# A nanobody against a 14-3-3 domain-containing protein

Target, a 14-3-3 domain-containing protein from Bilateria: MDKAELIQKAKLAEQAERYDDMAASMKEVTEQGGELSNEERNLLSVAYKNVVGARRSAWRVISSIGQKTEGSDKKLAMVNEYREKVEGELRDICNDVLVELHM

Starting nanobody: EVQLVESGGGLVQPGGSLRLSCAASGYTDRIGITGWYRQAPGKGREFVAAIASYGRTHYADSVKGRFTISRDNSKNTVYLQMNSLRAEDTAVYYCAAITILNLDYKYWGQGTQVTVSS

Folding the sequences together gives this model.
């Protein structure tokens, strides 16, 4: 998919509040190489800020539920497993954004 | 909530080697990325190398092939092995870390001086 199509896709995803799709499109833009324009850098920033923000919000909710969980080892184990799943997604995002740090 | 302490800087001749260490303490389990930056006198801080929690690495073009970033999880320590040092590598080297819960914030160490001189 060419760069212009990827950028248009990212803008549509932003309008639809589908930030995972937005981030995937902008990740492909970065993988084509070259320096990002100011517009492309802004779209990338918006995408990853929202993707991280959503996982961080989920993490806080799950942690709050775990703090309030009493008397059930099975429920607490499920809470911990789900929190760990969200933490893993955040670590995957760290791998994706590593290249952008030098910029 | 994360503290970083650099060590291993010093004076070395051109062509020499040094290994820098960045020891982390506090909520180290949440670190997603650790990296090295450097600042020469009168210049801005520039990226050197980074390592992500799953092990992916990235290097500035100016250090590729000479510097290696690595991590020892048992010691909460990230290393920068610097080989084939040049005068232009002279700088204060700073360790930085980013947590998985806030990618917009970097924790910084105090820095360690590296001087490459004949």
């Amino acid at each position: 998919m060419d760069k212009a199509e990827l950028i248009q896709k990212a803008k549509l995803a932003e309008q639809a509040e589908r930030y995972d799709d937005m981030a995937a499109s902008m990740k492909e833009v970065t993988e084509q190489g070259g320096e990002l324009s100011n517009e492309e850098r802004n779209l990338l920033s918006v995408a990853y800020k929202n993707v991280v923000g959503a996982r961080r919000s989920a993490w806080r909710v799950i942690s709050s539920i775990g703090q309030k969980t009493e008397g059930s080892d099975k429920k607490l184990a499920m809470v911990n497993e789900y929190r760990e799943k969200v933490e893993g997604e955040l670590r995957d995002i760290c791998n994706d954004v590593l290249v952008e740090l030098h910029m | 909530e994360v503290q970083l302490v650099e060590s291993g800087g010093g004076l070395v001749q051109p062509g020499g080697s040094l290994r820098l260490s960045c020891a982390a303490s506090g909520y180290t389990d949440r670190i997603g990325i650790t990296g090295w930056y450097r600042q020469a006198p009168g210049k801005g801080r520039e990226f050197v190398a980074a390592i992500a929690s799953y092990g992916r690495t990235h290097y500035a073009d100016s250090v590729k092939g000479r510097f290696t970033i690595s991590r020892d999880n048992s010691k909460n320590t990230v290393y920068l092995q610097m080989n084939s040092l040049r005068a232009e590598d002279t700088a204060v080297y700073y360790c930085a870390a980013i947590t998985i819960l806030n990618l917009d914030y970097k924790y910084w160490g105090q820095g360690t001086q590296v001087t490459v001189s004949s």

The site is mostly helical. Target C94, L98, V99 and L101 offer a nonpolar strip, with polar E87, R91, D92 and N95 at one end and loop residues H102 and M103 at the other. Target V52, R56 and W59 form a further patch. Both chains are numbered sequentially, without an antibody numbering scheme.

All structures and binding effects here come from computation, and none has been measured. Every substitution is in the binder, and each variant is compared with its parent, the best design up to that point.

## CDR2 and the neighboring loops

The first variant combines R30L, Y54R, R56Y and I98P. In the parent, R30 lies against target W59, Y54 against target R91 and D92, and I98 against target L101. Binder R56 hydrogen-bonds to the backbone of target N95 and covers target L98. The set is expected to hurt binding greatly, and no reliable pose emerges. Arginine near target R91 could be repelled, and proline could distort CDR3, but neither is tested alone.

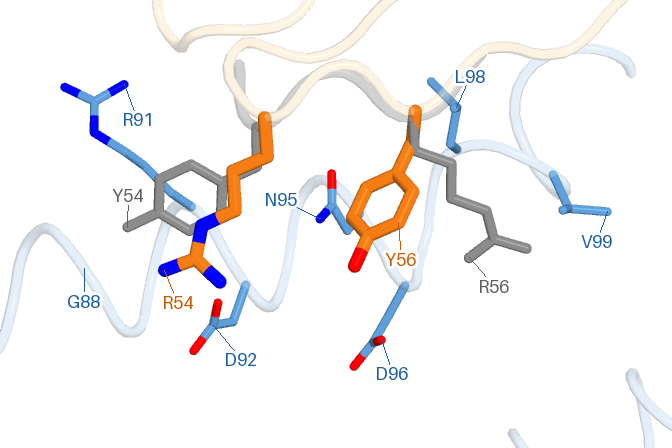
R56Y and Y54R on the parent's pose near target R91, D92, N95 and L98, with old side chains gray, new ones orange and target residues blue. Each close-up shows one of several predicted models, with close polar atoms joined by dashes; the discussion ignores those that don't recur across predictions.

S53A and Y54L change adjacent CDR2 residues: the serine grazes target R91, while the tyrosine rests on target R91 and D92. The pair is computed to be strongly favorable and becomes the parent. A53 now packs against target R91, and L54 adds target N95 to the tyrosine's partners. Binder A50 reaches target L98, and binder R56 gains hydrogen bonds with target N95 and D96. Compact nonpolar groups probably let the loop settle against the carbon-rich stems of these polar residues.

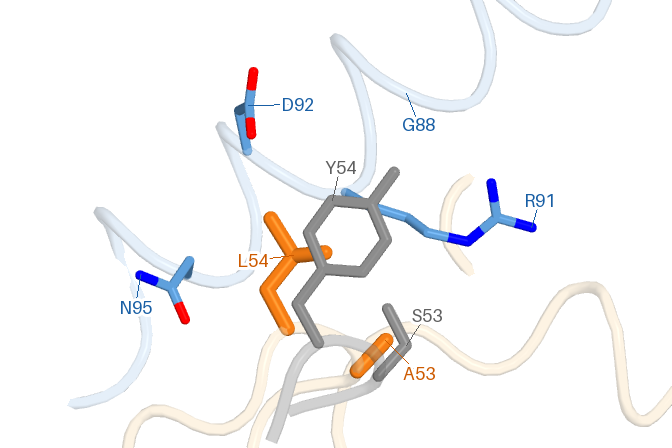
Y54L and S53A beside target G88, R91, D92 and N95.

R56K and H58N come next. Binder R56 hydrogen-bonds with target N95 and D96 and packs on N95 and L98, while H58 touches target L98, V99 and H102. No appreciable change is expected, so the parent stays. K56 retains the packing and its backbone hydrogen bond to target N95, and N58 retains target L98 and V99. The arginine's other hydrogen bonds and the histidine's reach to target H102 therefore look dispensable.

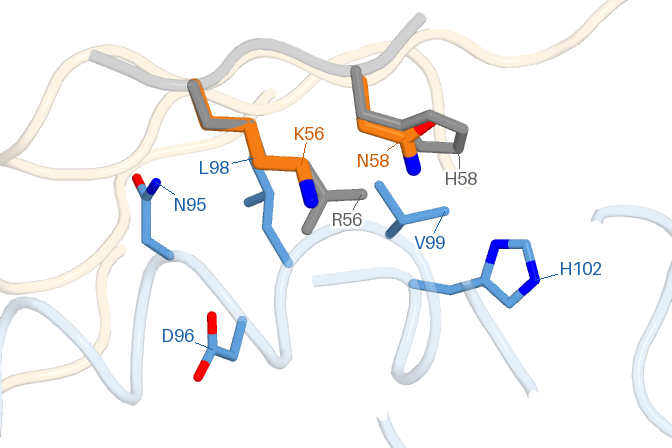
R56K and H58N with target N95, D96, L98, V99 and H102.

A53Q replaces the alanine against target R91, and L101D replaces a CDR3 leucine that packs on target W59 and hydrogen-bonds through its backbone to target R56. This variant is computed to be highly unfavorable. Q53 hydrogen-bonds to target R91 and binder D104 forms a salt bridge with target R56, but the backbone bond at 101 disappears, and binder R56 leaves target L98. D101 still lies on target W59, where shielding a charge from water is probably costly.

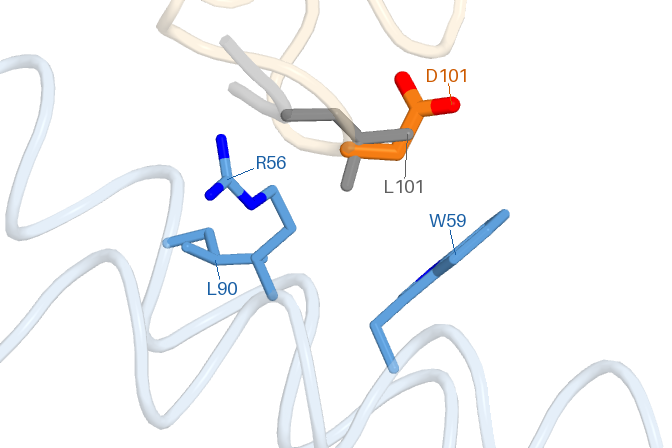
L101D next to target R56, W59 and L90.

## CDR1 and the target's nonpolar strip

G32I and I33G swap two CDR1 residues. G32 only brushes target C94, whereas I33 sits on target C94, L98 and L101. The swap is expected to hurt badly, and it yields no dependable pose. It likely strips a hydrophobic anchor from one position while crowding the other.

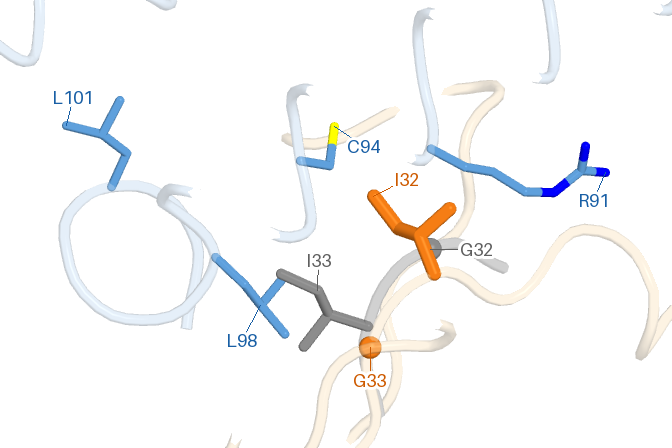
I33G and G32I near target R91, C94, L98 and L101.

T57M, N102D and K106W alter the margins. T57 is in light contact with target L98, as N102 is with target R56, and K106 hydrogen-bonds to the backbone of target L101. Together they are expected to help, and all are carried forward. W106 packs on target H102, while M57 and D102 remain peripheral. Binder I33 loses target L101, and A50 loses target L98. Aromatic packing or an acid near target R56 could explain the gain, though the contributions cannot be separated.

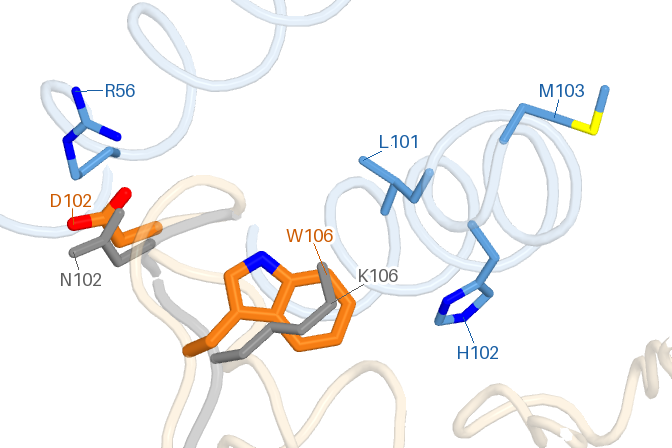
K106W and N102D with target R56, L101, H102 and M103.

G35F adds a ring where glycine makes no lasting contact, and H58N again replaces the histidine, now on target L98 and V99. The computed effect is neutral, and neither is kept. F35 skims target L101 and H102, N58 preserves the histidine's contacts, and binder A50 regains target L98. The ring seems to fit without burying much surface.

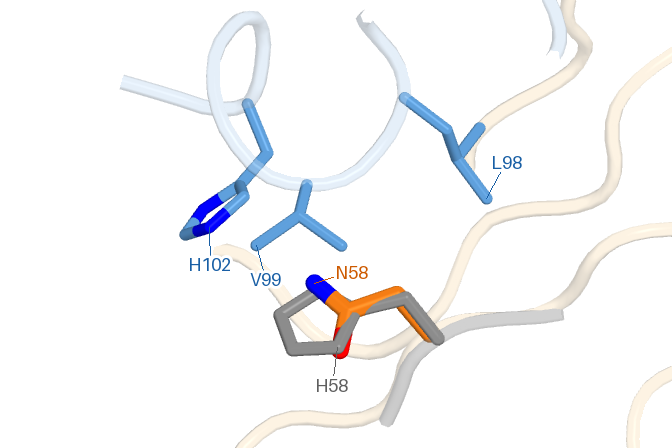
H58N beside target L98, V99 and H102.

G32F enlarges the glycine near target C94, while R56N shortens the arginine that engages target N95, D96 and L98. The combination is computed to be very unfavorable, with no trustworthy pose. Position 32 may lack room for a ring, although the shorter residue at 56 could also contribute.

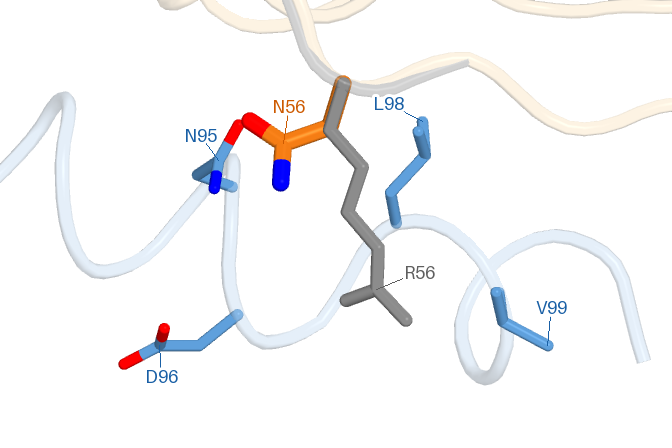
R56N on the parent's pose near target N95, D96, L98 and V99.

Another variant joins R30L, G35F, R56K and H58N. R30 rests on target W59 and G35 has no stable partner. Binder R56 engages target N95, D96 and L98, and H58 covers target L98 and V99. The set is computed to be favorable and becomes the parent. L30 stays on target W59, F35 grazes target L101, and K56 and N58 preserve their predecessors' packing, though the hydrogen bonds at 56 are gone. Leucine may suit the tryptophan's nonpolar face better than arginine. The other substitutions were neutral in earlier pairs, which points to R30L without isolating it.

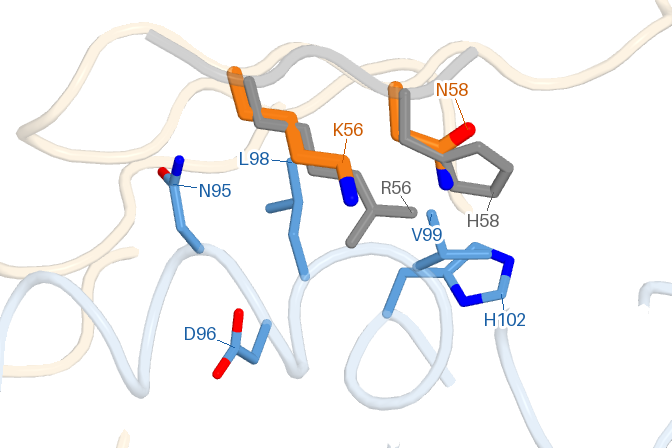
R56K and H58N among target N95, D96, L98, V99 and H102.

## The CDR3 flank and the CDR2 turn

L30V, G32Q, F35I and L103F span CDR1 and CDR3. L30 contacts target W59, and L103 contacts target V52 and L101. G32 and F35 lightly touch target C94 and L101, respectively. A large unfavorable effect is computed, and the pose is uncertain. Added bulk at 32 is again a suspect, as is a ring too large for the space around 103.

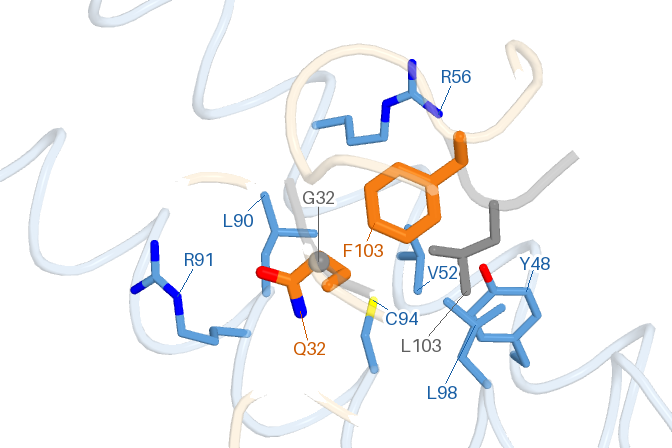
L103F and G32Q near target Y48, V52, R56, R91 and C94.

F35G, L54Y and W106K restore starting residues, accompanied by A52S. F35 and W106 graze target L101, A52 packs on target N95 and L98, and L54 lies over target R91, D92 and N95. These changes are expected to hurt. S52 hydrogen-bonds to target N95, and Y54 to target G88 and D92. However, S52 loses target L98, binder A53 loses target R91, and G35 and K106 make no persistent contact. The new polar bonds apparently do not repay the lost packing.

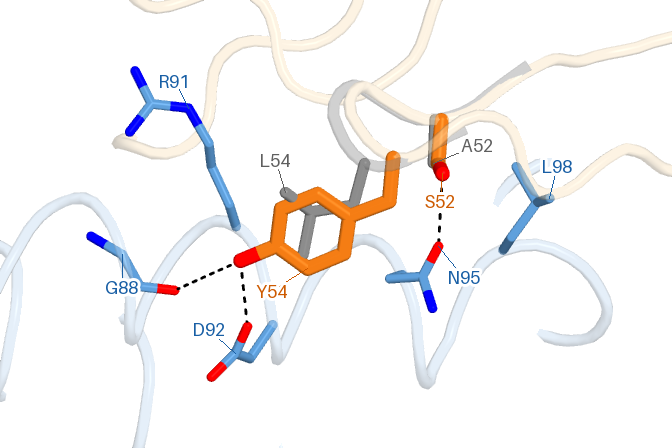
L54Y and A52S with target G88, R91, D92, N95 and L98.

G55A adds a methyl group where glycine brushes target N95, and L103N replaces the leucine on target V52 and L101. The pair is expected to hurt considerably. A55 remains marginal, while N103 trades its packing for a hydrogen bond to target R56, which the backbone of binder I100 also engages. Binder Y37 releases target M103, and A52 releases target L98. Losing a nonpolar anchor is a plausible cause, though alanine could also strain the CDR2 turn.

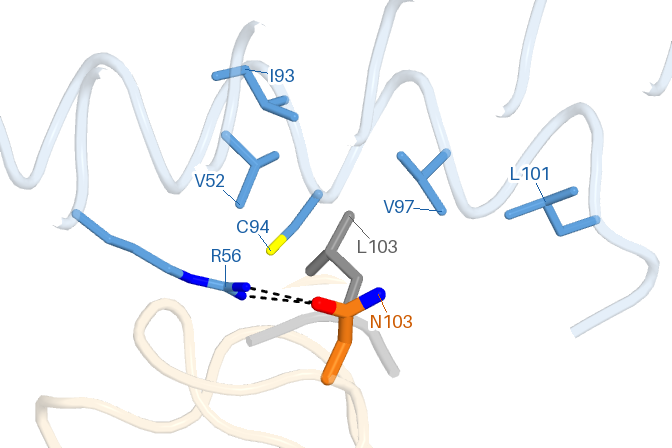
L103N near target V52, R56, C94, V97 and L101.

I33T, G55F, K56S and I98P affect all the CDRs. I33 covers target C94 and L98, and K56 covers target N95 and L98. G55 just touches target N95, and I98 just touches target L101. The result is computed to be strongly unfavorable, with no credible pose. Less cover over target L98 and altered loop shapes are both possible reasons.

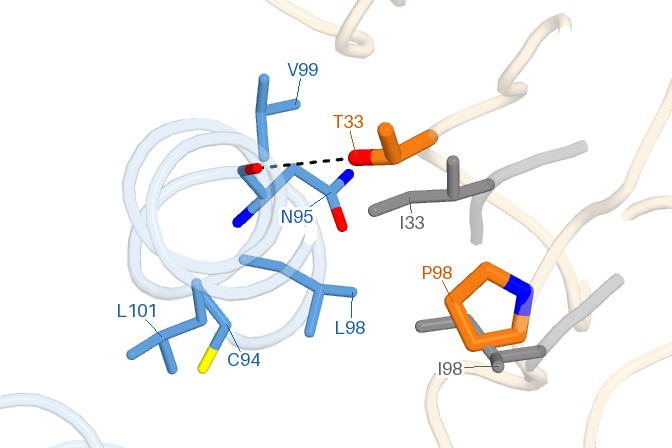
I33T and I98P beside target C94, N95, L98, V99 and L101.

## Around target C94, R91 and N95

G32D and D104Y change residues that only skim target C94 and K49, respectively. They are expected to hurt severely, and the complex cannot be placed with confidence. Aspartate would bring bulk and charge toward the nonpolar strip, while tyrosine removes an acid near a target lysine.

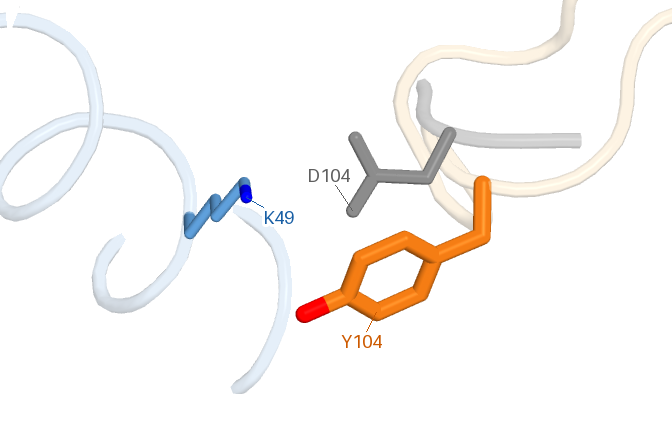
D104Y on the parent's pose beside target K49.

D29K, G32P and F35Y all fall in CDR1. The backbone of D29 hydrogen-bonds to target R91, G32 grazes target C94, and F35 grazes target L101. The computed effect is very unfavorable. K29 keeps the backbone bond, P32 packs on target C94, and Y35 lightly meets target L98, L101 and H102. The pose shifts, however: binder I33 gains target V99, while A52 and K56 leave target L98 and A53 leaves target R91. Filling the space at 32 may lever CDR2 out of place.

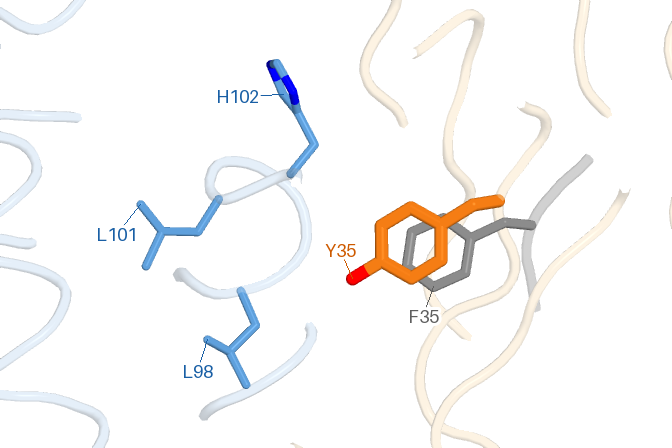
F35Y with target L98, L101 and H102.

L54Y, K56N and W106K replace the leucine on target R91, D92 and N95, the lysine on target N95 and L98, and the tryptophan grazing target L101. This set is computed to be unfavorable. Y54 and N56 retain the packing, N56 adds hydrogen bonds with target N95, and K106 bonds to the backbone of target L101. Binder I33 and F35 pack on target L101 and L103 reaches target Y48, while Y37 loses target M103. These contacts do not readily explain the decline.

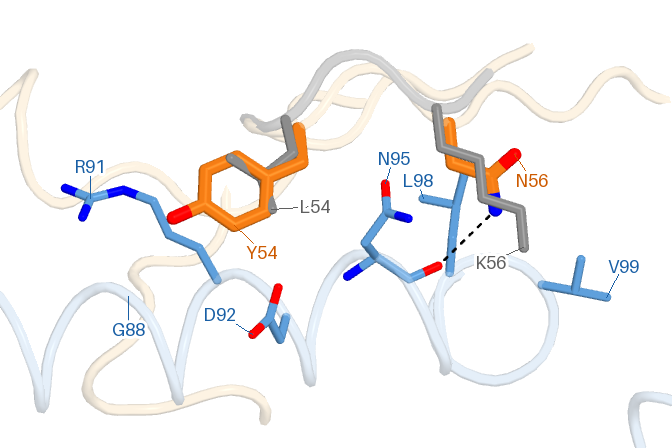
L54Y and K56N near target R91, D92, N95, L98 and V99.

L54Y is next paired with N58R. The leucine contacts target R91, D92 and N95, and the asparagine contacts target L98 and V99. The pairing is expected to hurt greatly. R58 keeps that packing and hydrogen-bonds to the backbone of target V99, but Y54 misses target N95, and binder A52 loses target L98. The larger side chains may hold CDR2 away from the helix.

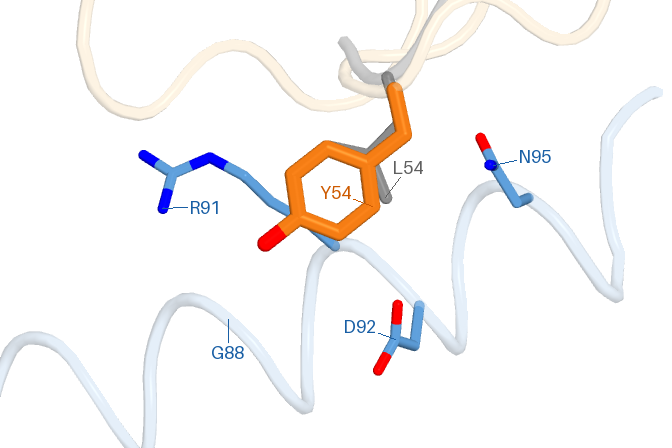
L54Y beside target G88, R91, D92 and N95.

F35G and L54Y remove the ring grazing target L101 and the leucine spanning target R91, D92 and N95. An unfavorable effect is computed. G35 has no lasting contact, and Y54 again misses target N95. Every variant that restores this tyrosine falls behind its parent, suggesting that leucine fits better, although L54Y is never tested alone.

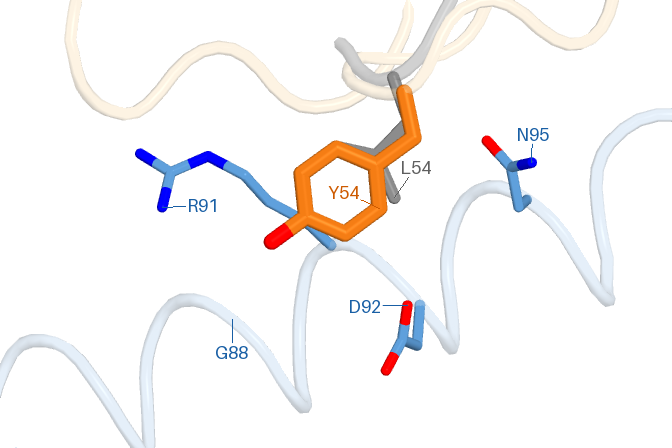
L54Y with target G88, R91, D92 and N95.

F35N, L54T, K56Y and L103I are made together. F35 skims target L101, and L54 covers target R91, D92 and N95. K56 lies on target N95 and L98, and L103 on target V52 and L101. The variant is expected to hurt substantially, and the pose moves. N35 has no steady partner, T54 keeps only target N95, and Y56 slides to target V99 and M103. I103 meets target Y48, K49, L98 and H102. Despite new contacts elsewhere, binder I33 leaves target C94 and A52 leaves target N95, so the shifted arrangement probably fits less well.

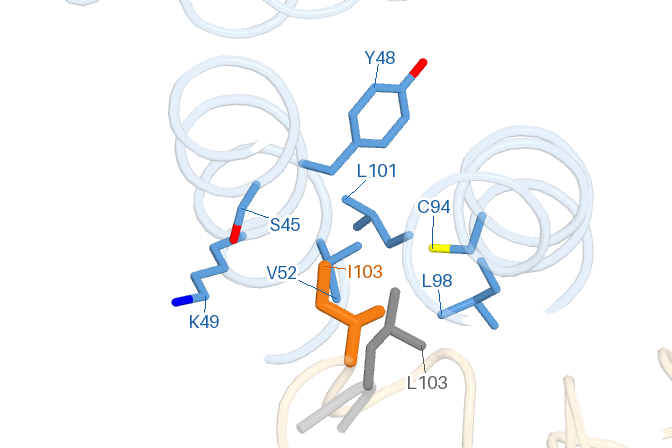
L103I near target Y48, K49, V52, L98 and L101.

## The interface as a whole

The best design carries R30L, G35F, S53A, Y54L, R56K, T57M, H58N, N102D and K106W. It is predicted to bind far better than the starting nanobody, with a confidently modelled interface.

Final nanobody: EVQLVESGGGLVQPGGSLRLSCAASGYTDLIGITFWYRQAPGKGREFVAAIAALGKMNYADSVKGRFTISRDNSKNTVYLQMNSLRAEDTAVYYCAAITILDLDYWYWGQGTQVTVSS

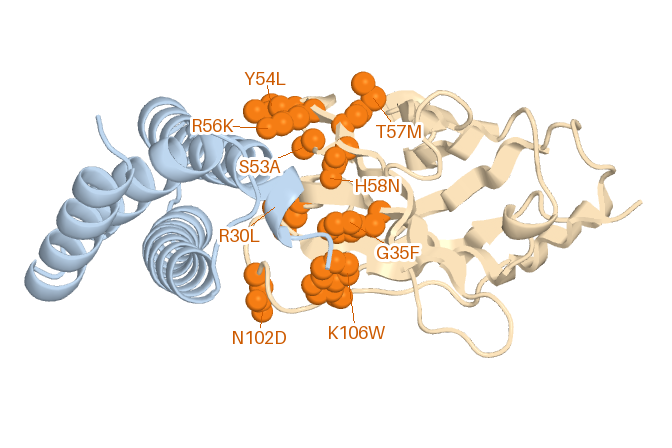
The final complex, with the target pale blue, the binder pale orange and side chains that differ from the start as orange spheres.

The predictions favor nonpolar cover along the target helix: binder I33 on target C94 and L98, small A52 and A53 on target N95, L98 and R91, and L54 across target R91, D92 and N95. Binder I100 packs on target E87, L90 and R91. Leucines at binder 30 and 101 suit target W59, and one at 103 suits target V52 and L101. Framework Y37 and F47 cover target M103 and H102, while the backbones of binder D29 and L101 hydrogen-bond to target R91 and R56. Binder 56 accepts lysine or arginine, and 58 accepts asparagine or histidine.

The predictions argue against replacing binder G32, restoring tyrosine at 54, putting proline at 98, or placing polar residues at 33, 101 or 103, although all of these were tested alongside other substitutions. On this surface, they favor keeping close packing over trading it for extra hydrogen bonds or a salt bridge.